A protein surface built from strands and a loop mixes peptide groups, charged side chains and nonpolar patches, and a binder must compensate for the water it displaces from the polar parts. Such a site on the bacterial large ribosomal subunit protein bL21 posed this problem for a nanobody.

The target sequence was: MFAVIRTGGKQYRVAENDVIKIEKLAGEPGDAVSFGEVLMIGGEGDAKIGAPLVEGATVQAEVVEQMRNKKVIIFKKRRRQNSRRKNGHRQHQSIVRITGISA

The nanobody began as: EVQLVESGGGVVQPGGSLRLSCAASGFTISRYPMYWYRQAAGIERELIASIPISGYTRYADSVKGRFTISRDNSENTMYLQMNSLRAEDTGLYYCVKSEILREGVEPPPKVWGQGTLVTVSS

Modelled complex:
């Protein structure tokens, strides 16, 4: 069984025990998360397709880690005075494990 | 009304063992992430063990291999088995319930018990 969820403006196809990177959520590692925007459930019996959301469906997850991506900066100029690595351009992402799909 | 009542604290010699209990009421313990925190004198509270809804337990490095978190859903009770106790394990131990996070909603604060004191001394 799988679901398609929307969170942080992006869609993810997920199944139980999947580990995904998503836009930052508040929370600490171990915290439970409920995703309420379920667009589709499939893979067992008849598919449930949302219009736009599957009514009453949720996807449960748990926070694994809060992390920052490193940003690669492409320089168009030949150099800058402070051309060493920039801090502060990192985006925060959350790593979550899918723990269940409820319909 | 949500309540958490810790018990099982006491005085124990170094190398000894204790089992702490956290009796929960007002909610079903298996439907929420649960935690043990401890606080030594003059130090901020430290998260030492967690049991998420999934049951995948996590531990602080300071207690790995010595402490075991568990729950008994039929008794609505969480436990902390503490083995090979050391003087630095002395402190007030808190049972903590978290809420389920939802996008776009400010989560309520975690619910804390009153704590049970563990003293490890000769």
């Amino acid at each position: 069984m799988f679901a398609v969820i929307r969170t942080g403006g992006k869609q993810y196809r997920v199944a139980e025990n999947d580990v995904i990177k998503i836009e930052k959520l508040a929370g600490e590692p171990g915290d439970a998360v409920s995703f309420g925007e379920v667009l589709m459930i499939g893979g067992e019996g008849d598919a449930k397709i949302g219009a736009p959301l599957v009514e009453g469906a949720t996807v449960q997850a748990e926070v694994v880690e809060q992390m920052r991506n490193k940003k690669v900066i492409i320089f168009k100029k030949r150099r800058r005075q402070n051309s060493r690595r920039k801090n502060g351009h990192r985006q925060h992402q959350s790593i979550v494990r899918i723990t269940g799909i409820s319909a | 009304e949500v309540q958490l009542v810790e018990s099982g604290g006491g005085v124990v010699q170094p190398g000894g063992s204790l089992r702490l209990s956290c009796a929960a009421s007002g909610f079903t313990i298996s439907r929420y992430p649960m935690y043990w925190y401890r606080q030594a004198a003059g130090i901020e509270r430290e998260l030492i063990a967690s049991i998420p809804i999934s049951g995948y337990t996590r531990y602080a490095d300071s207690v790995k291999g010595r402490f075991t978190i568990s729950r008994d859903n039929s008794e609505n009770t969480m436990y902390l088995q503490m083995n090979s106790l050391r003087a630095e394990d002395t402190g007030l131990y808190y049972c903590v319930k978290s809420e389920i996070l939802r996008e776009g909603v400010e989560p309520p604060p975690k619910v804390w018990g009153q704590g049970t004191l563990v003293t490890v001394s000769s």

All structures and binding outcomes here were computed, and none was measured. Numbering runs sequentially along each chain, not by an antibody scheme. Each round mutated the reference, meaning the best nanobody so far.

The first round made P33Y/P52S, in CDR1 and CDR2, and predicted affinity was lower. Neither the starting nanobody nor this variant could be placed reliably on the target, so no contact explained the drop.

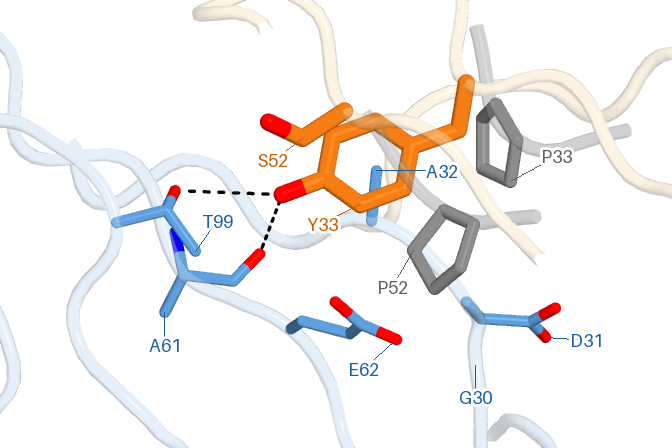
P33Y/P52S near target G30, D31, A32 and E62, with old side chains gray, new ones orange and target residues blue. In every panel, a dashed line is a polar contact in that particular model; the description keeps to bonds found in a majority of the models.

P33H/R58H also ranked lower, again without a dependable binding mode. Both rounds had replaced P33 with an aromatic residue, but the accompanying mutations prevented blaming that position.

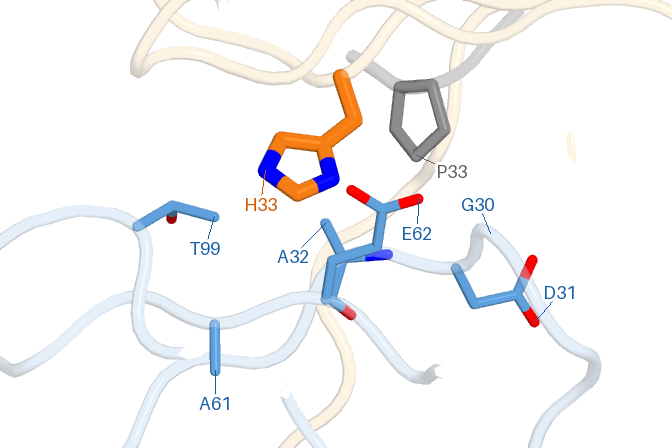
P33H beside target G30, D31 and A32.

With P52S/L101Y, predicted affinity rose, and the variant became the reference. A defined interface appeared, in which S52 hydrogen-bonded to target E62. In CDR3, Y101 lay against target A26, A32 and V33, hydrogen-bonded to the A26 backbone, and paired its main chain with target A32 and S34. Tyrosine offers both a packing face and a polar tip, plausibly useful where loop meets strand, although neither mutation was tested alone.

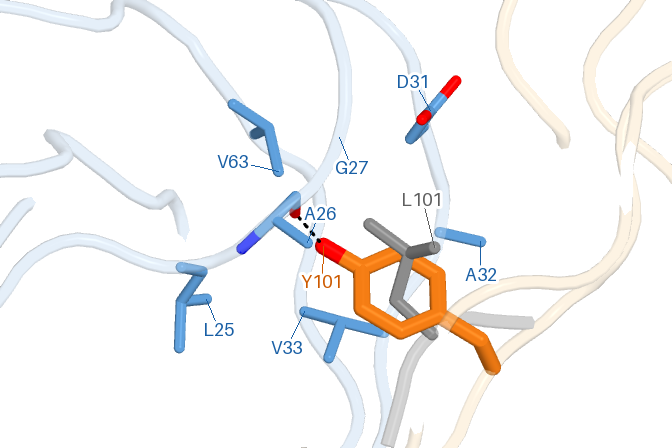
L101Y among target A26, D31, A32 and V33.

R58Y/I100E ranked higher still and was carried forward. Y58 kept the arginine's contact with target P29 but lost its hydrogen bond to the target V64 backbone, while E100 touched target V33 as well as A32. Elsewhere, binder Y35, Y37 and S54 lost hydrogen bonds, whereas binder L47, S50 and S52 gained contacts with target E28, P29 and G30, respectively. Aromatic rings often pack well against proline, which may have contributed.

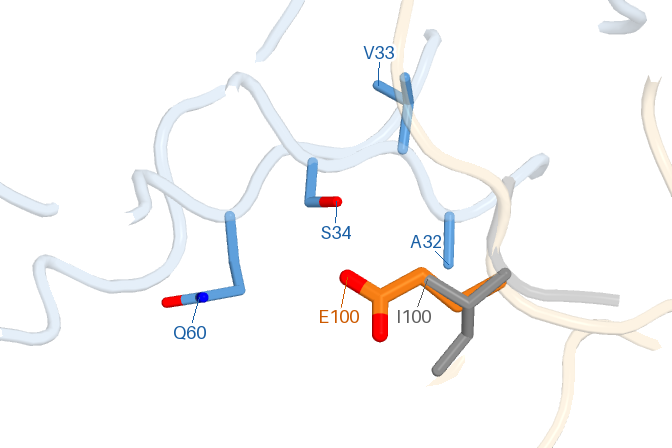
I100E next to target A32, V33 and S34.

K110R left predicted affinity about the same and was not kept. Lysine and arginine each formed a salt bridge from CDR3 to target D31, suggesting that either cation could serve.

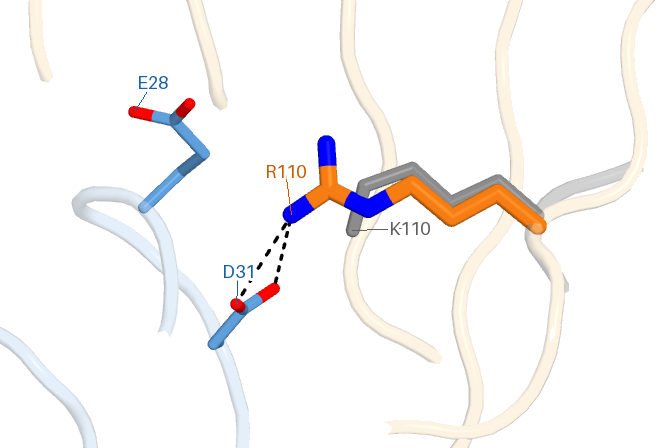
K110R with target E28 and D31.

Y101M/E103D ranked level with the reference, which stayed in place. Methionine lost the tyrosine's hydrogen bond to target A26 but still covered the loop and neighboring strand. The shorter D103 gave up target T7, L25 and F35 and hydrogen-bonded to the backbone of target G36. Main-chain pairing survived at both positions, and the other gains and losses may have balanced.

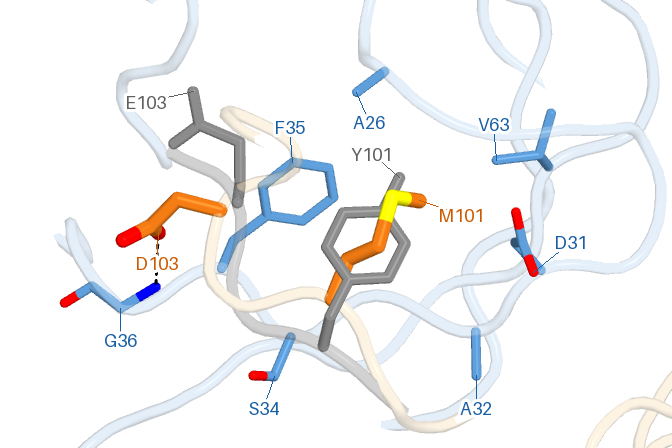
Y101M/E103D near target A26, A32, S34, F35 and G36.

E103A, made alone, was more likely to bind by the model and became the reference. Alanine surrendered the glutamate's hydrogen bond to target T7 and its contact with target L25, yet still touched target F35 and paired with the S34 backbone. Binder Y101 also gained a hydrogen bond to target D31. Holding a carboxylate beside nonpolar residues may have cost more in desolvation than its hydrogen bond repaid.

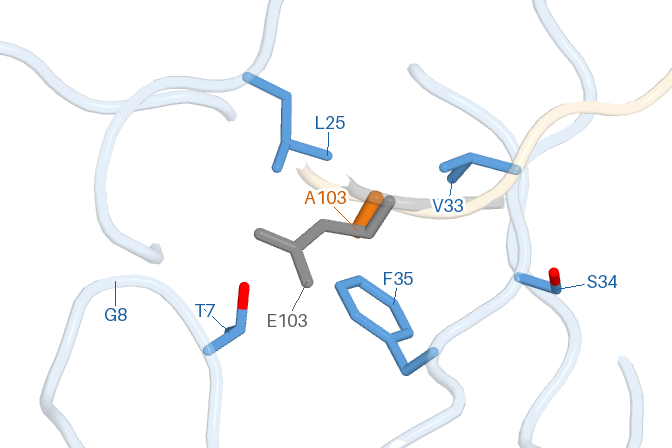
E103A beside target T7, L25, S34 and F35.

After S52P/Y101G, predicted affinity was far lower. Proline still touched target G30 and E62 but had no hydroxyl to bond with E62. Glycine preserved the main-chain pairing while losing the tyrosine's contacts with target A26, D31 and V33. Backbone pairing apparently needed side-chain support, though the loss could not be divided between the mutations.

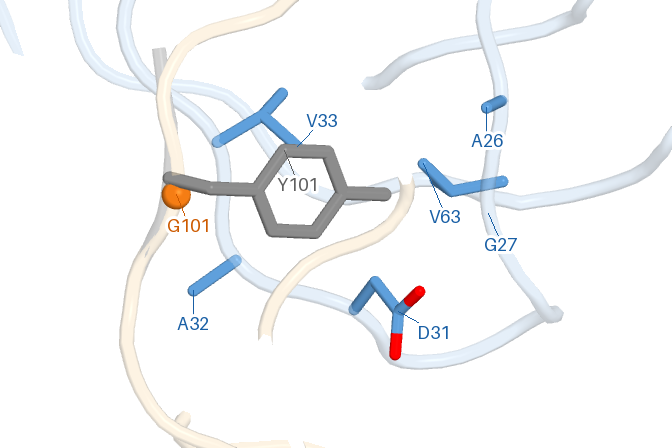
Y101G among target A26, D31, A32 and V33.

E100Q made no appreciable difference to the ranking, so E100 stayed. Both side chains rested on target A32 and V33, implying that the negative charge mattered little there.

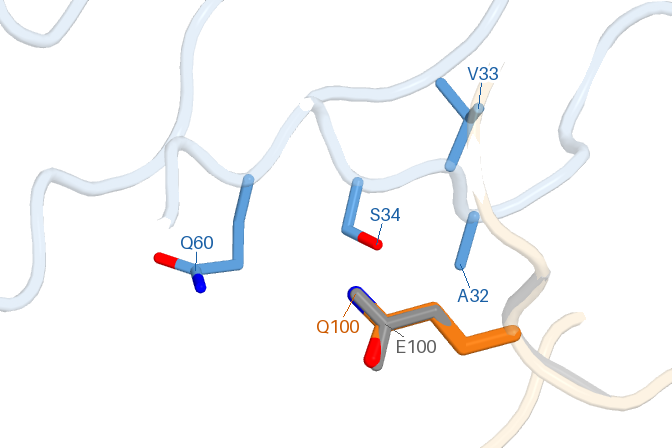
E100Q next to target A32 and V33.

The pair I53M/Y58R ranked far lower. Either residue at binder position 53 only grazed target A32 and E62. Arginine kept contact with target P29 and regained the V64 backbone bond, but binder S50 lost its bond to target P29, and binder S52 its packing on target G30 and E62. This partly reversed the changes seen with R58Y/I100E, hinting that tyrosine helped seat CDR2, although I53M could have shared the blame.

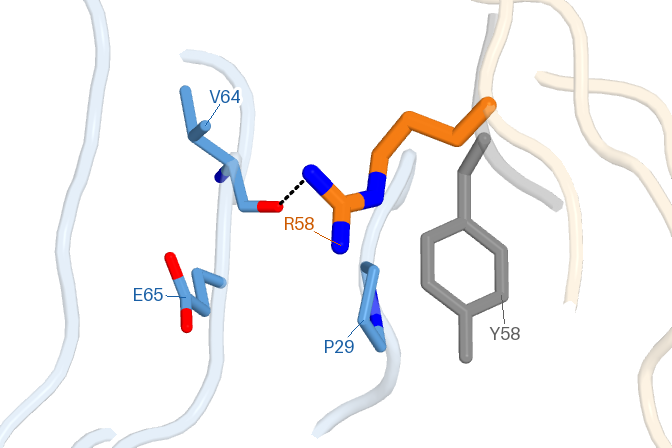
Y58R with target P29, V64 and E65.

Y58F/K110N was much less likely to bind by the model, which could no longer settle on a placement. The mutations removed the hydroxyl from the ring lying on target P29 and the charge that had paired with target D31. Losing the salt bridge was a plausible cause, but it was not isolated.

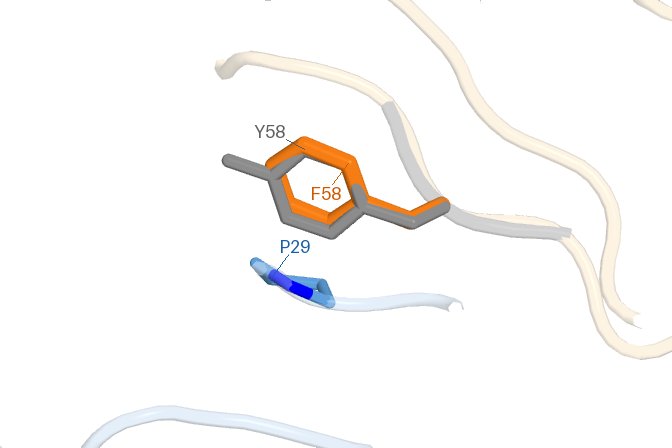
Y58F near target P29, with the variant laid onto the reference's pose.

Predicted affinity fell with Y56Q/E100S/A103I. Q56 only brushed target R97, on which the tyrosine had packed, and S100 lost contact with target V33. Isoleucine spread beyond target F35 onto L25, V33 and S34. That extra contact was either unhelpful itself or insufficient to offset the other mutations.

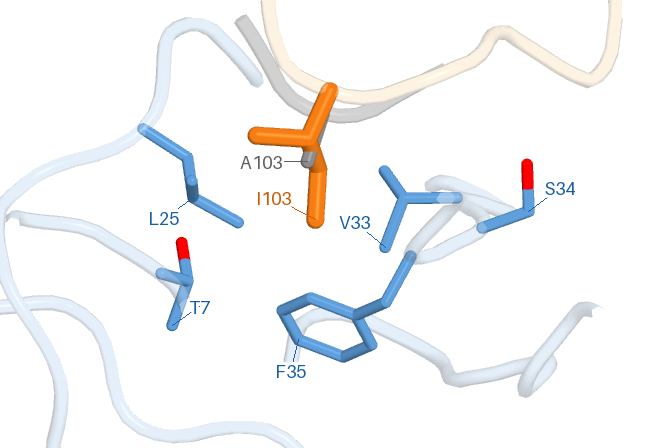
A103I among target L25, V33, S34 and F35.

S54T/Y101T ranked far below the reference. T54 kept a side-chain hydrogen bond to target E62 and touched target T99, but lost the serine's backbone bond to E62. T101, like glycine earlier, retained only main-chain pairing. Since methionine had been tolerated, position 101 seemed to need a side chain long enough to lie across the target surface.

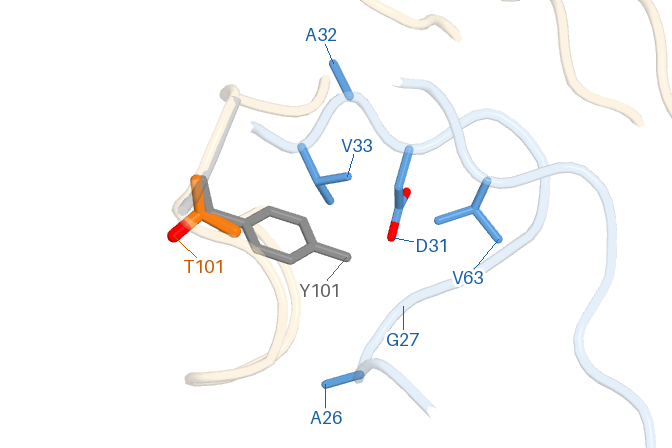
Y101T near target A26, D31, A32 and V33.

For S54N/E100H, predicted affinity was essentially unchanged, and the reference stood. Asparagine still hydrogen-bonded to target E62, though without the backbone bond, and histidine touched target A32 but not V33. This tolerance at position 54 pointed toward Y101T as the likelier culprit in the preceding round.

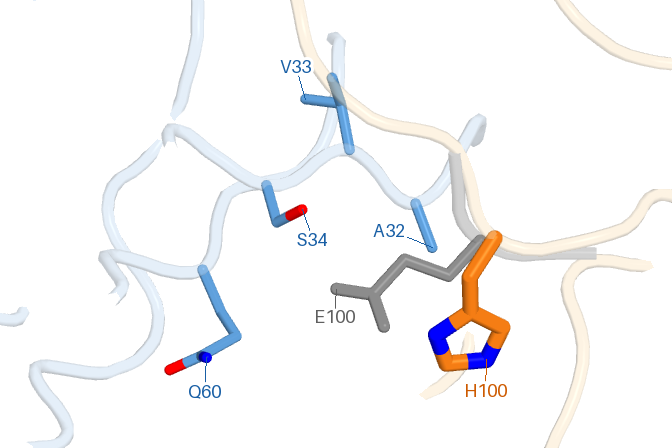
E100H beside target A32, V33 and S34.

A103S alone lowered predicted affinity sharply. Serine maintained the pairing with target S34 but lost contact with target F35, and binder Y101 lost its bond to target D31. A hydroxyl probably suited this nonpolar spot less well than a methyl group did. The contacts did not fully explain so large a drop, however, as acidic residues had been accommodated there.

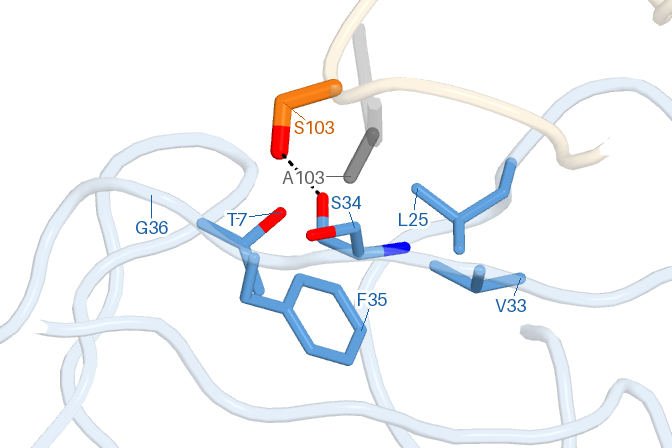
A103S with target L25, S34 and F35.

Y35H/P109R/K110R ranked higher and was adopted as the reference. H35 preserved the hydrogen bond to target D31, R110 preserved the salt bridge to it, and neither residue at position 109 touched the target consistently. Binder Y56 moved from target R97 to V64, and binder S54 gained a bond to R97, while binder E100 lost target V33 and binder Y101 its bond to D31. Added positive charge may have complemented the acidic site, but no single mutation could be credited, and K110R alone had earlier been neutral.

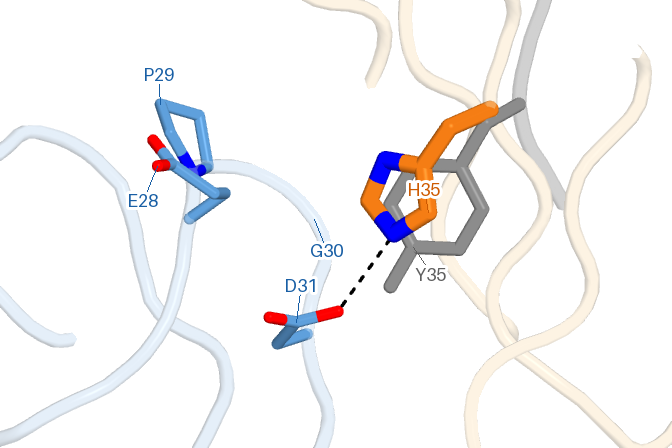
Y35H near target E28, P29, G30 and D31.

With P108K, the nanobody was far less likely to bind by the model, and its position became uncertain. The proline had rested against target A26 and G27. Its compact ring may have both fitted that loop and constrained CDR3, roles that a flexible cation would fill poorly.

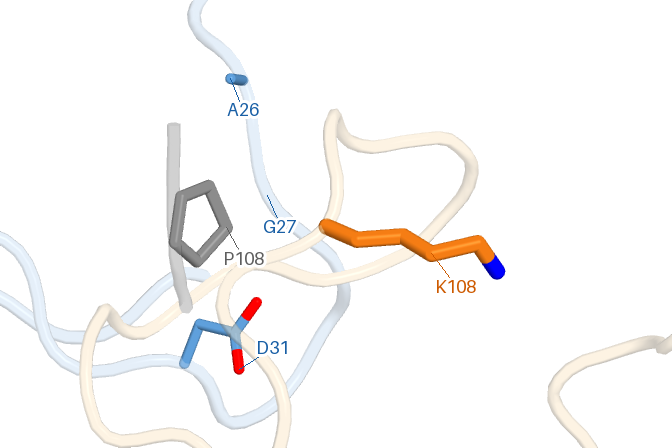
P108K beside target A26, G27 and D31, with the variant laid onto the reference's pose.

H35K/A103Y gave a much lower predicted affinity. K35 formed salt bridges with target E28 and D31, and Y103 reached target L25 as well as F35. Binder Y37 and R110 also engaged target E28, but binder Y56 lost target V64 and binder P108 lost target G27. The lysine or the bulky ring may have disturbed the overall fit more than the new contacts could repay.

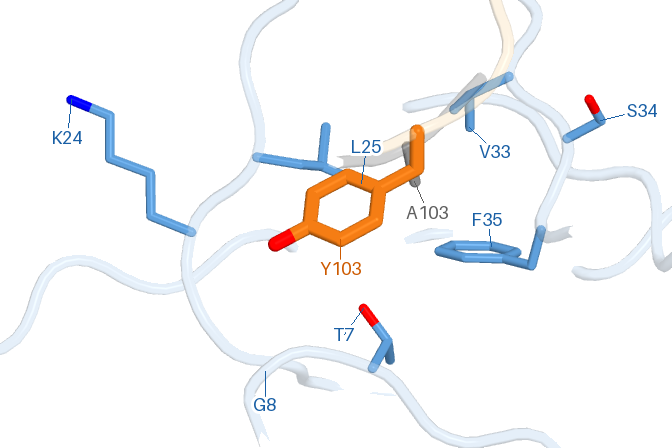
A103Y among target T7, L25, S34 and F35.

The best design overall carried Y35H/P52S/R58Y/I100E/L101Y/E103A/P109R/K110R. It ranked far higher than the starting nanobody, and its interface was predicted with confidence.

Its sequence was: EVQLVESGGGVVQPGGSLRLSCAASGFTISRYPMHWYRQAAGIERELIASISISGYTYYADSVKGRFTISRDNSENTMYLQMNSLRAEDTGLYYCVKSEEYRAGVEPPRRVWGQGTLVTVSS

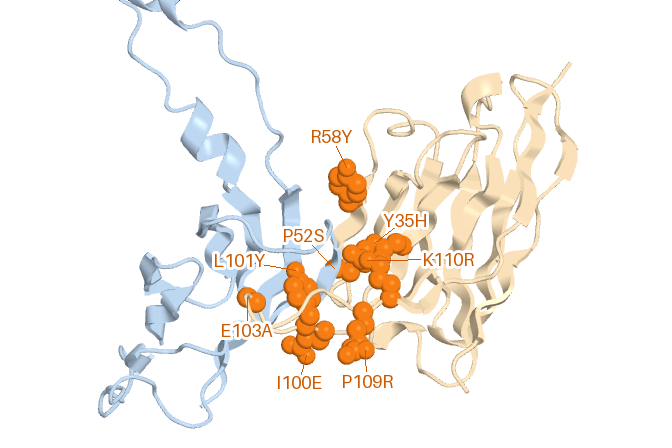
The whole final complex, with the target pale blue, the binder pale orange and side chains that differ from the start as orange spheres.

The predictions favored a binder whose CDR3 paired with the backbone of target A32 and S34, supported by a long side chain at 101 (tyrosine, or possibly methionine), a small nonpolar alanine at 103 against target F35, and proline at 108 against the target loop. Target D31 was best met by a hydrogen-bonding ring at binder position 35 and lysine or arginine at 110. In CDR2, the favored arrangement placed small hydrogen-bond donors at 52 and 54 beside target E62, and tyrosines at 56 and 58 against target V64 and P29. Binder position 100 accepted several side chains. The predictions argued directly against serine at 103 and lysine at 108. From combined mutations, and so less certainly, they also argued against a short residue at 101, bulk at 103, aromatic replacements for P33, lysine at 35, arginine at 58 and loss of the positive charge at 110.